Q: The target is a histidine kinase from Pseudoduganella aquatica, possibly just one domain of it: MNKNFLAGIVGIFICGGLHAAEHGTEKEAEDLVAKTIAQMKAEGQDKVLAQINSRAAGTELKDLFVFVYDYGGTMLAMGPNKKMVGKNLIDMKDVDGTPLAKGMIDMVKAKGKGWYGPYKFSNPQTSSYEYKKAYCQQAVGETLACVGVYLGDKRPK

The starting design is a 66-residue minibinder: MTREEMREAFERYRQLFAVMDHEERRRVFDQQVDKLNPVTFLIMLVFVYGMPDSYSFESFLRLLRR

How does it sit on the target?

A: The structures and binding effects here, however plausible, are all computed rather than measured. Residues numbered up to 66 are the binder's, and higher numbers are the target's.

The binder's first helix lies mainly along a target loop. R12 rests against K93, Y13 and L16 meet V95, and Y13 also hydrogen-bonds to the V95 backbone. V19 touches M84 and K87, and its backbone bonds to N81.

The second helix faces the target's strands. E24 hydrogen-bonds to S122, R27 to the S127 backbone and Q31 to S128. V28 and Q31 lean on Y129, Q32 reaches V95, and K35 sits near the similarly charged K120. This design is our reference until a mutant beats it.

Q: Is L16K/Q31E bad news for binding?

A: Yes, it is predicted to be, and the reference stays. The mutant has no reliable pose. Charges replace a leucine against target V95 and a neutral amide against Y129, which may suit those largely nonpolar surfaces poorly, but the two swaps cannot be judged separately.

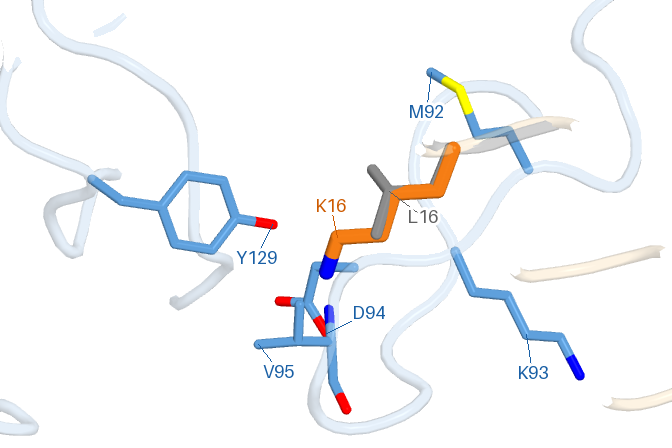
L16K overlaid on the reference pose near target M92, V95 and Y129, with the old side chain gray, the new one orange and target residues blue. In every panel, a dashed line is a polar contact in that particular model; the text goes by what most predictions agree on, which may be fewer bonds.

Q: Is R27H an improvement or a regression?

A: A predicted improvement, and it becomes the reference. Arginine touches target S127 and bonds to its backbone, whereas histidine lies against S128 and Y129 and bonds to the Y129 backbone. The compact polar ring may fit this strand better. Elsewhere, the binder's M20 backbone gains a hydrogen bond to K83, while E24 loses its bond to S122.

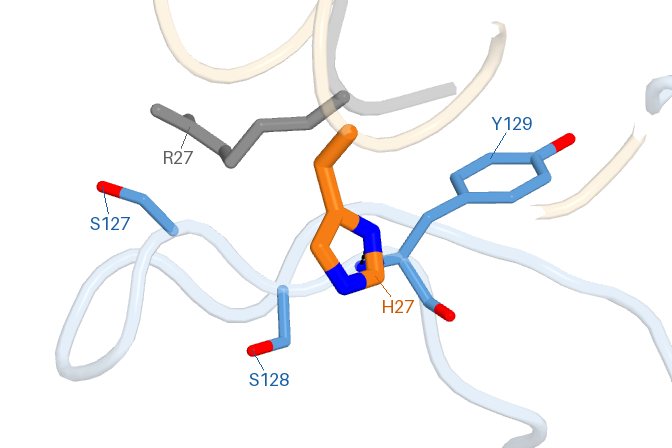
R27H beside target S127, S128 and Y129.

Q: Assume H27F/Q31Y is introduced. Is binding predicted to drop?

A: Yes, sharply, so neither swap is kept. In the reference, H27 and Q31 both hydrogen-bond to the target's Y129 backbone, and Q31 also bonds to K120. The mutant cannot be placed with confidence. Two larger rings may crowd the strand, and phenylalanine cannot supply histidine's hydrogen bond.

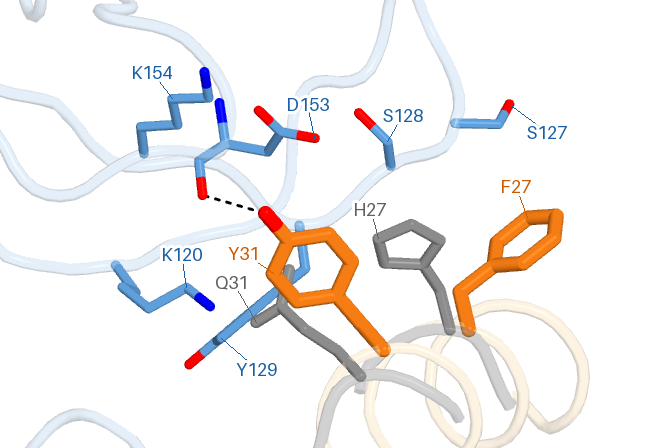
H27F/Q31Y near target K120, S127, S128 and Y129.

Q: Would A9Y/Q15M be a stronger or a weaker candidate?

A: Much stronger, by prediction, and both swaps join the reference. Position 9 in the first helix has no lasting target contact either way. Q15 touches target M92, while M15 lies against both D91 and M92, suggesting that a flexible nonpolar chain suits this loop. Binder R12 shifts from K93 to V95 and bonds to its backbone, L16 gains Y129, and Y13 stops leaning on V95. Neither swap can take the credit alone.

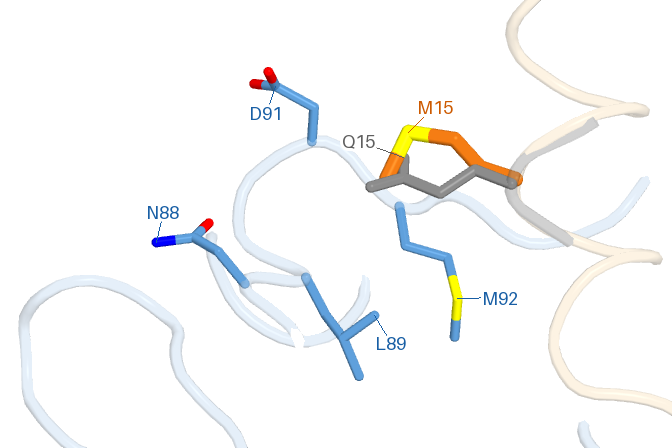
Q15M beside target N88, L89, D91 and M92.

Q: Does D30E/V48L spell trouble for binding?

A: No, the prediction is about level, and the reference stays. These positions, in the second and third helices, have no steady hold on the target before or after, and both swaps preserve the side chain's character.

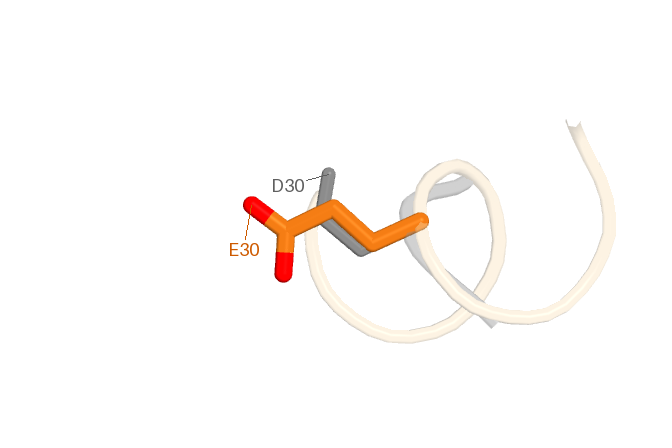
D30E, with no target residue close enough to draw.

Q: Is H27R/F41I a step forward or back?

A: A step back for predicted binding, so it is set aside. H27 touches target S127 and S128, while arginine keeps only S127, bonding to its backbone. Binder L16 and M20 lose Y129 and E23 loses S127, which may outweigh gains such as E24's bond to S122. Position 41, in the third helix, stays off the target but could matter indirectly.

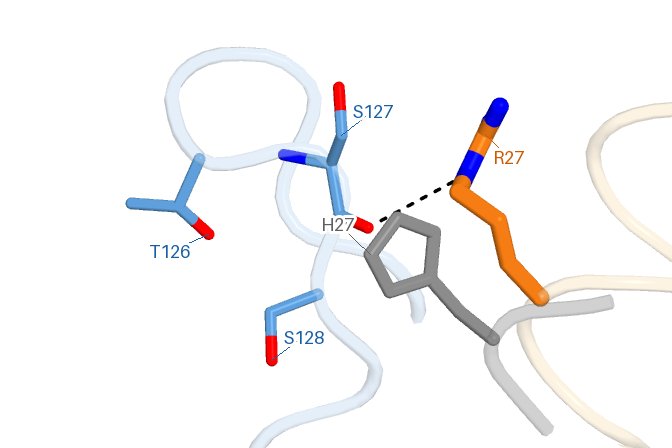
H27R beside target T126, S127 and S128.

Q: With M20S/E23D, is binding expected to fall?

A: Yes, a long way, and the reference holds. M20, in the loop between the first two helices, rests against target Y129. Serine keeps the backbone bond to K83 but trades that packing for a hydrogen bond to Y129. The shorter D23 loses S127, and neighboring E24 loses S122. Reduced reach and nonpolar coverage are plausible causes.

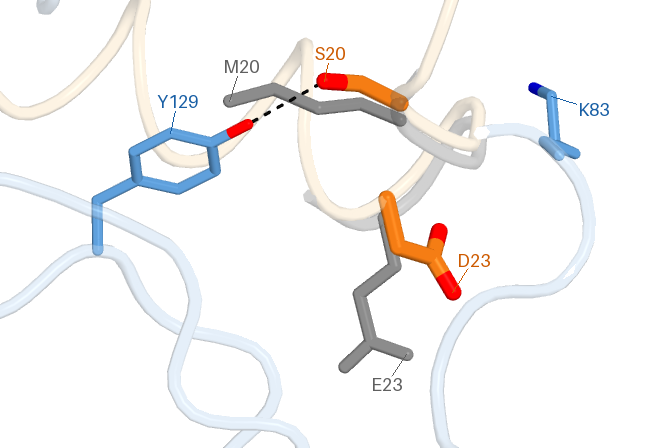
M20S/E23D near target K83 and Y129, with the reference overlaid on the mutant's pose.

Q: Would H27R/L36S make a stronger or a weaker binder?

A: Far weaker, the predictions say, so it is not kept. Arginine again gives up target S128 and bonds to the S127 backbone. E24 regains its bond to S122, but L16 loses Y129, and E23 and E24 lose S127. Loop position 36 has no steady target contact. The drop exceeds that of H27R/F41I, suggesting that the accompanying swap matters, perhaps through the binder's fold.

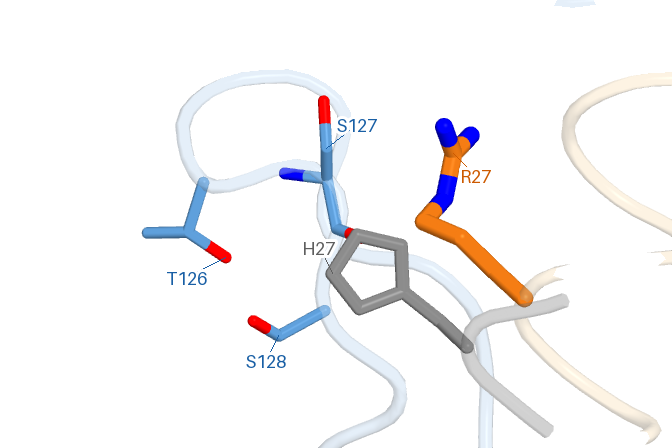
H27R with target T126, S127 and S128.

Q: Is A18S bad news?

A: Neither good nor bad in the prediction, so the reference keeps alanine. This first-helix residue only grazes target K83, and serine grazes K83 and K87. The position seems too peripheral for a hydroxyl to matter much.

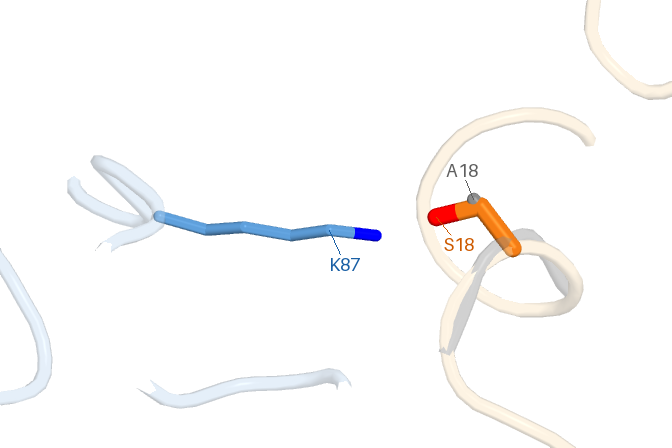
A18S beside target K87.

Q: Is A18S/L42I an improvement or a regression?

A: Neither; it is predicted to perform on par, and the reference stays. In place of alanine's faint touch on target K83, S18 makes a backbone hydrogen bond to K87, with no evident benefit. Position 42 in the third helix stays out of the interface.

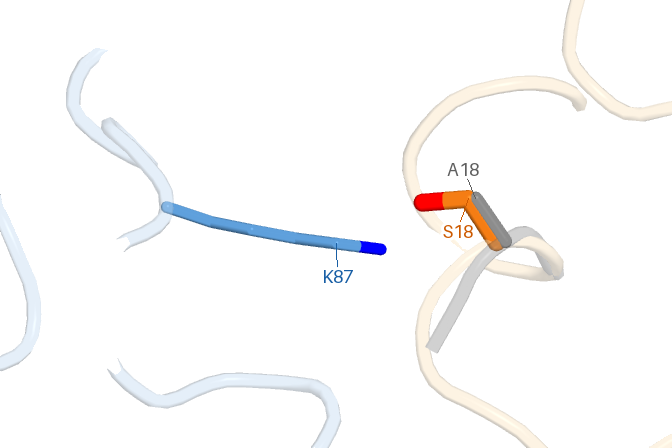
A18S, from A18S/L42I, beside target K87.

Q: Suppose D34E/S54A goes in. Does predicted binding drop?

A: Yes, so both swaps are left out. Neither position 34 in the second helix nor position 54 in a loop steadily touches the target, before or after. The contacts do not explain this loss.

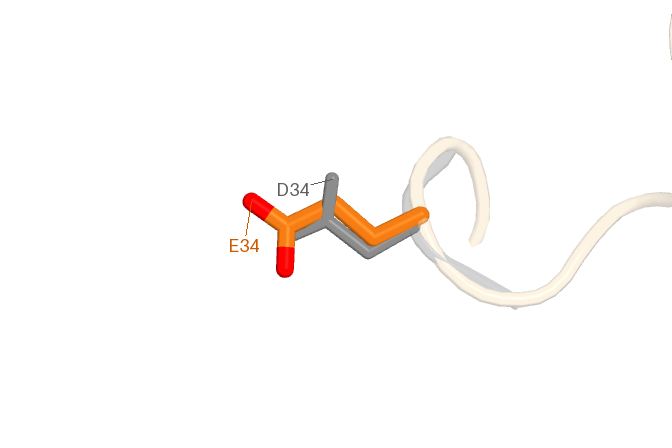
D34E, with no target residue within drawing range.

Q: Would R12V/L16V be a stronger or a weaker candidate?

A: Much weaker as modelled, and the reference stands. R12 bonds to the target's V95 backbone and lies against V95 and G97, while L16 bridges V95 and Y129. No dependable pose emerges for the mutant. Valine is shorter, has no side-chain hydrogen bond to offer and is less comfortable in a helix, any of which might contribute.

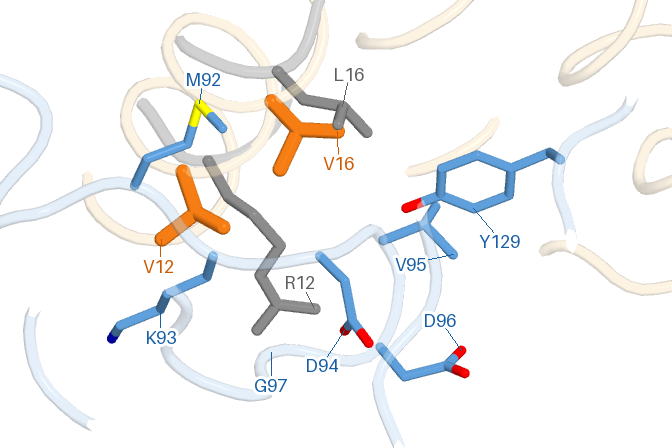
R12V/L16V overlaid on the reference pose near target V95, G97 and Y129.

Q: Is V48L on its own bad for binding?

A: Yes, predicted binding weakens, so valine stays. Neither residue makes a lasting target contact from the third helix. The contacts explain neither this result nor why D30E/V48L comes out level.

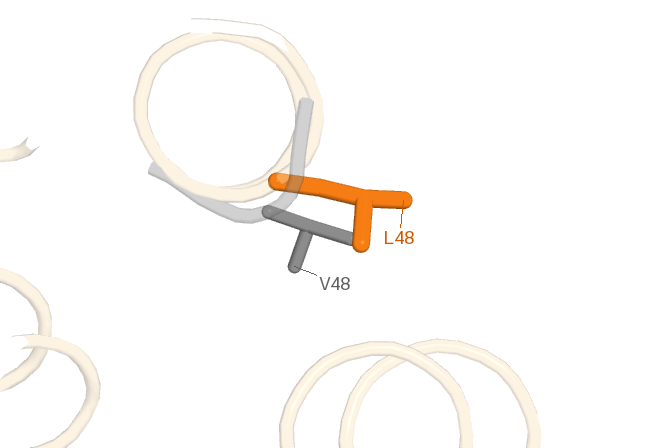
V48L, with no target residue near enough to show.

Q: Does E24K/R25Q improve on the reference or fall behind it?

A: It falls far behind in the prediction and is dropped. E24 rests against target S122 and S127, while R25 sits near the positive K83. Glutamine might ease that repulsion, and reversing the charge at 24 might disturb the strand contacts, but the mutant has no trustworthy pose and the swaps are not separated.

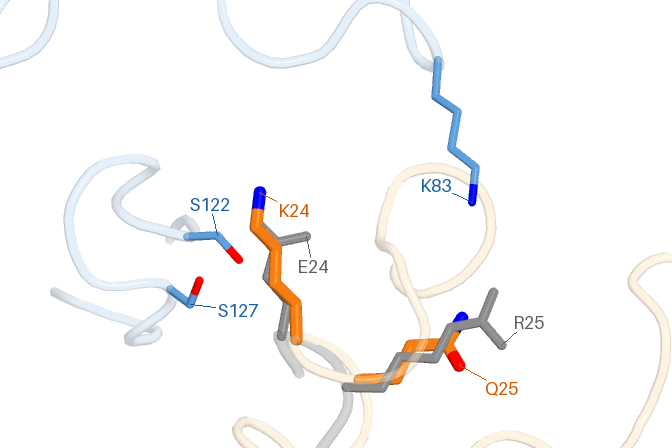
E24K/R25Q overlaid on the reference pose near target K83, S122 and S127.

Q: Assume R12M/Q31A is introduced. Is binding predicted to drop?

A: Yes, steeply, so the reference is unchanged. The mutant's placement is uncertain. Neither new side chain can replace the hydrogen bonds from R12 to the target's V95 backbone, or from Q31 to K120 and the Y129 backbone. Both helices probably lose a polar anchor.

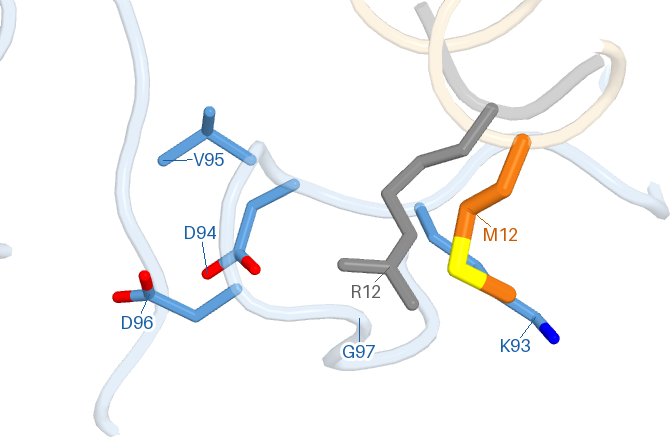
R12M overlaid on the reference pose near target K93, V95 and G97.

Q: Would I43K be stronger or weaker?

A: Far weaker, by prediction, so isoleucine stays. Neither residue steadily contacts the target, yet the interface shifts: binder L16 loses Y129, R12 picks up K93 and D94, and Y13 picks up V95. A charge in the hydrophobic third helix may disturb how the binding helices are supported.

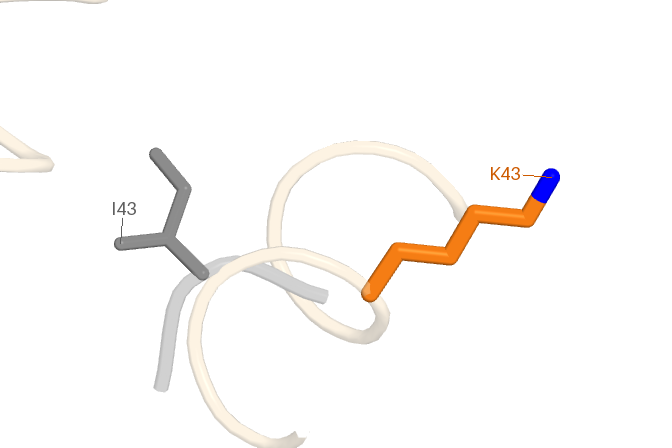
I43K, with the reference overlaid on the mutant's pose and no target residue close enough to draw.

Q: Is L16F/E23D bad news for binding?

A: Yes, it is expected to bind less well and is not carried forward. Leucine spans target V95 and Y129, whereas phenylalanine touches only the loop, at M92, D94 and V95. D23 again misses S127. Both swaps give up a strand contact, so either could be responsible.

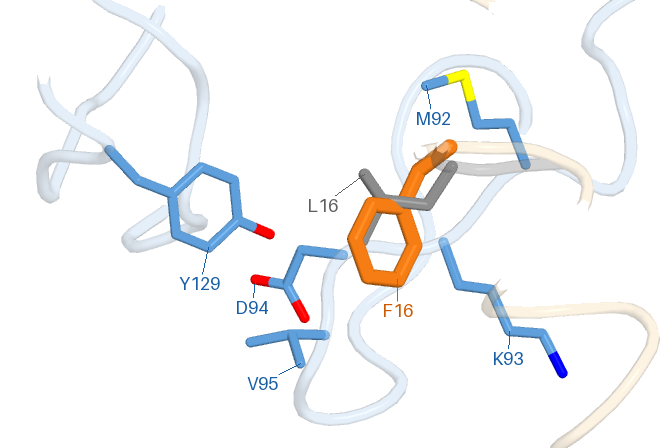
L16F near target M92, D94, V95 and Y129.

Q: Is M15W an improvement or a regression?

A: A large predicted regression, so methionine stays. M15 fits against target D91 and M92, while the tryptophan mutant finds no convincing pose. Its rigid double ring may be too bulky for that spot.

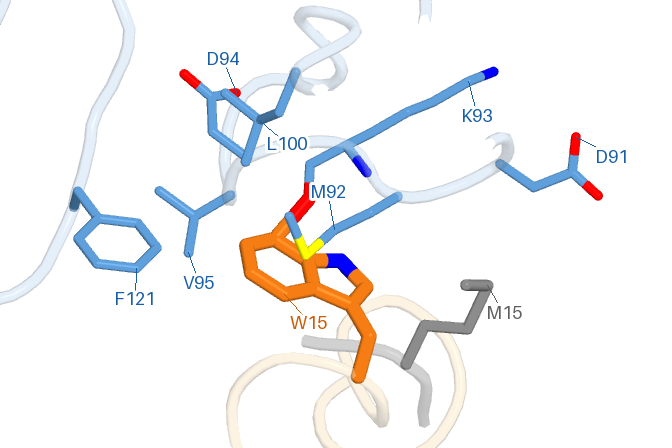
M15W near target D91, M92, L100 and F121.

Q: With R12N, is binding expected to fall?

A: Yes, by a lot, and the reference keeps arginine. Asparagine touches target K93 and bonds to its backbone, giving up arginine's hold on V95 and G97. Binder L16 loses both V95 and Y129, although Y13 gains packing against V95 and Q31 against Y129. A shorter polar chain apparently cannot hold the same arrangement.

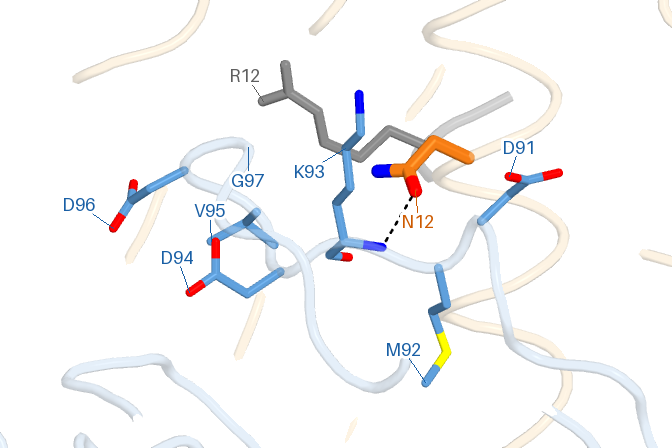
R12N beside target K93, V95 and G97.

Q: Which design comes out best overall?

A: The one carrying A9Y/Q15M/R27H, which has a confidently modelled interface and is predicted to bind far better than the start: MTREEMREYFERYRMLFAVMDHEERRHVFDQQVDKLNPVTFLIMLVFVYGMPDSYSFESFLRLLRR

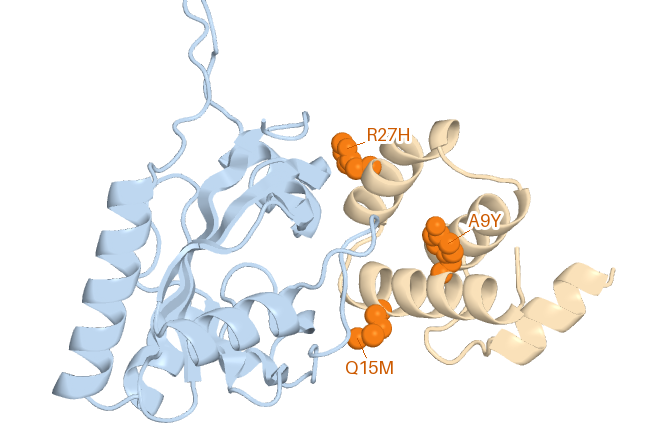
The final complex, with the target pale blue, the binder pale orange and the A9Y/Q15M/R27H side chains as orange spheres.

Q: What does this target want from a binder?

A: The predictions favor holding the target's loop around M92 and V95 together with its strand from S127 to Y129. On the loop side, they favor a long hydrogen-bond donor at binder position 12, a flexible nonpolar chain at 15 and a medium-sized hydrophobic one at 16 that reaches both V95 and Y129. The gain with M15 is shared with Y9, which has no steady contact.

On the strand side, they favor histidine over arginine at 27, the only gain traced to a single swap. Paired swaps also suggest keeping M20 against Y129, glutamates at 23 and 24 against the target's serines, and Q31 bonded to K120 and the Y129 backbone.

They argue against asparagine at 12, tryptophan at 15 and, less directly, charges or large rings at 16 and 31. Position 18 tolerates serine, but lying outside the interface does not make a position safe to change: lysine at 43, or leucine alone at 48, lowers predicted binding.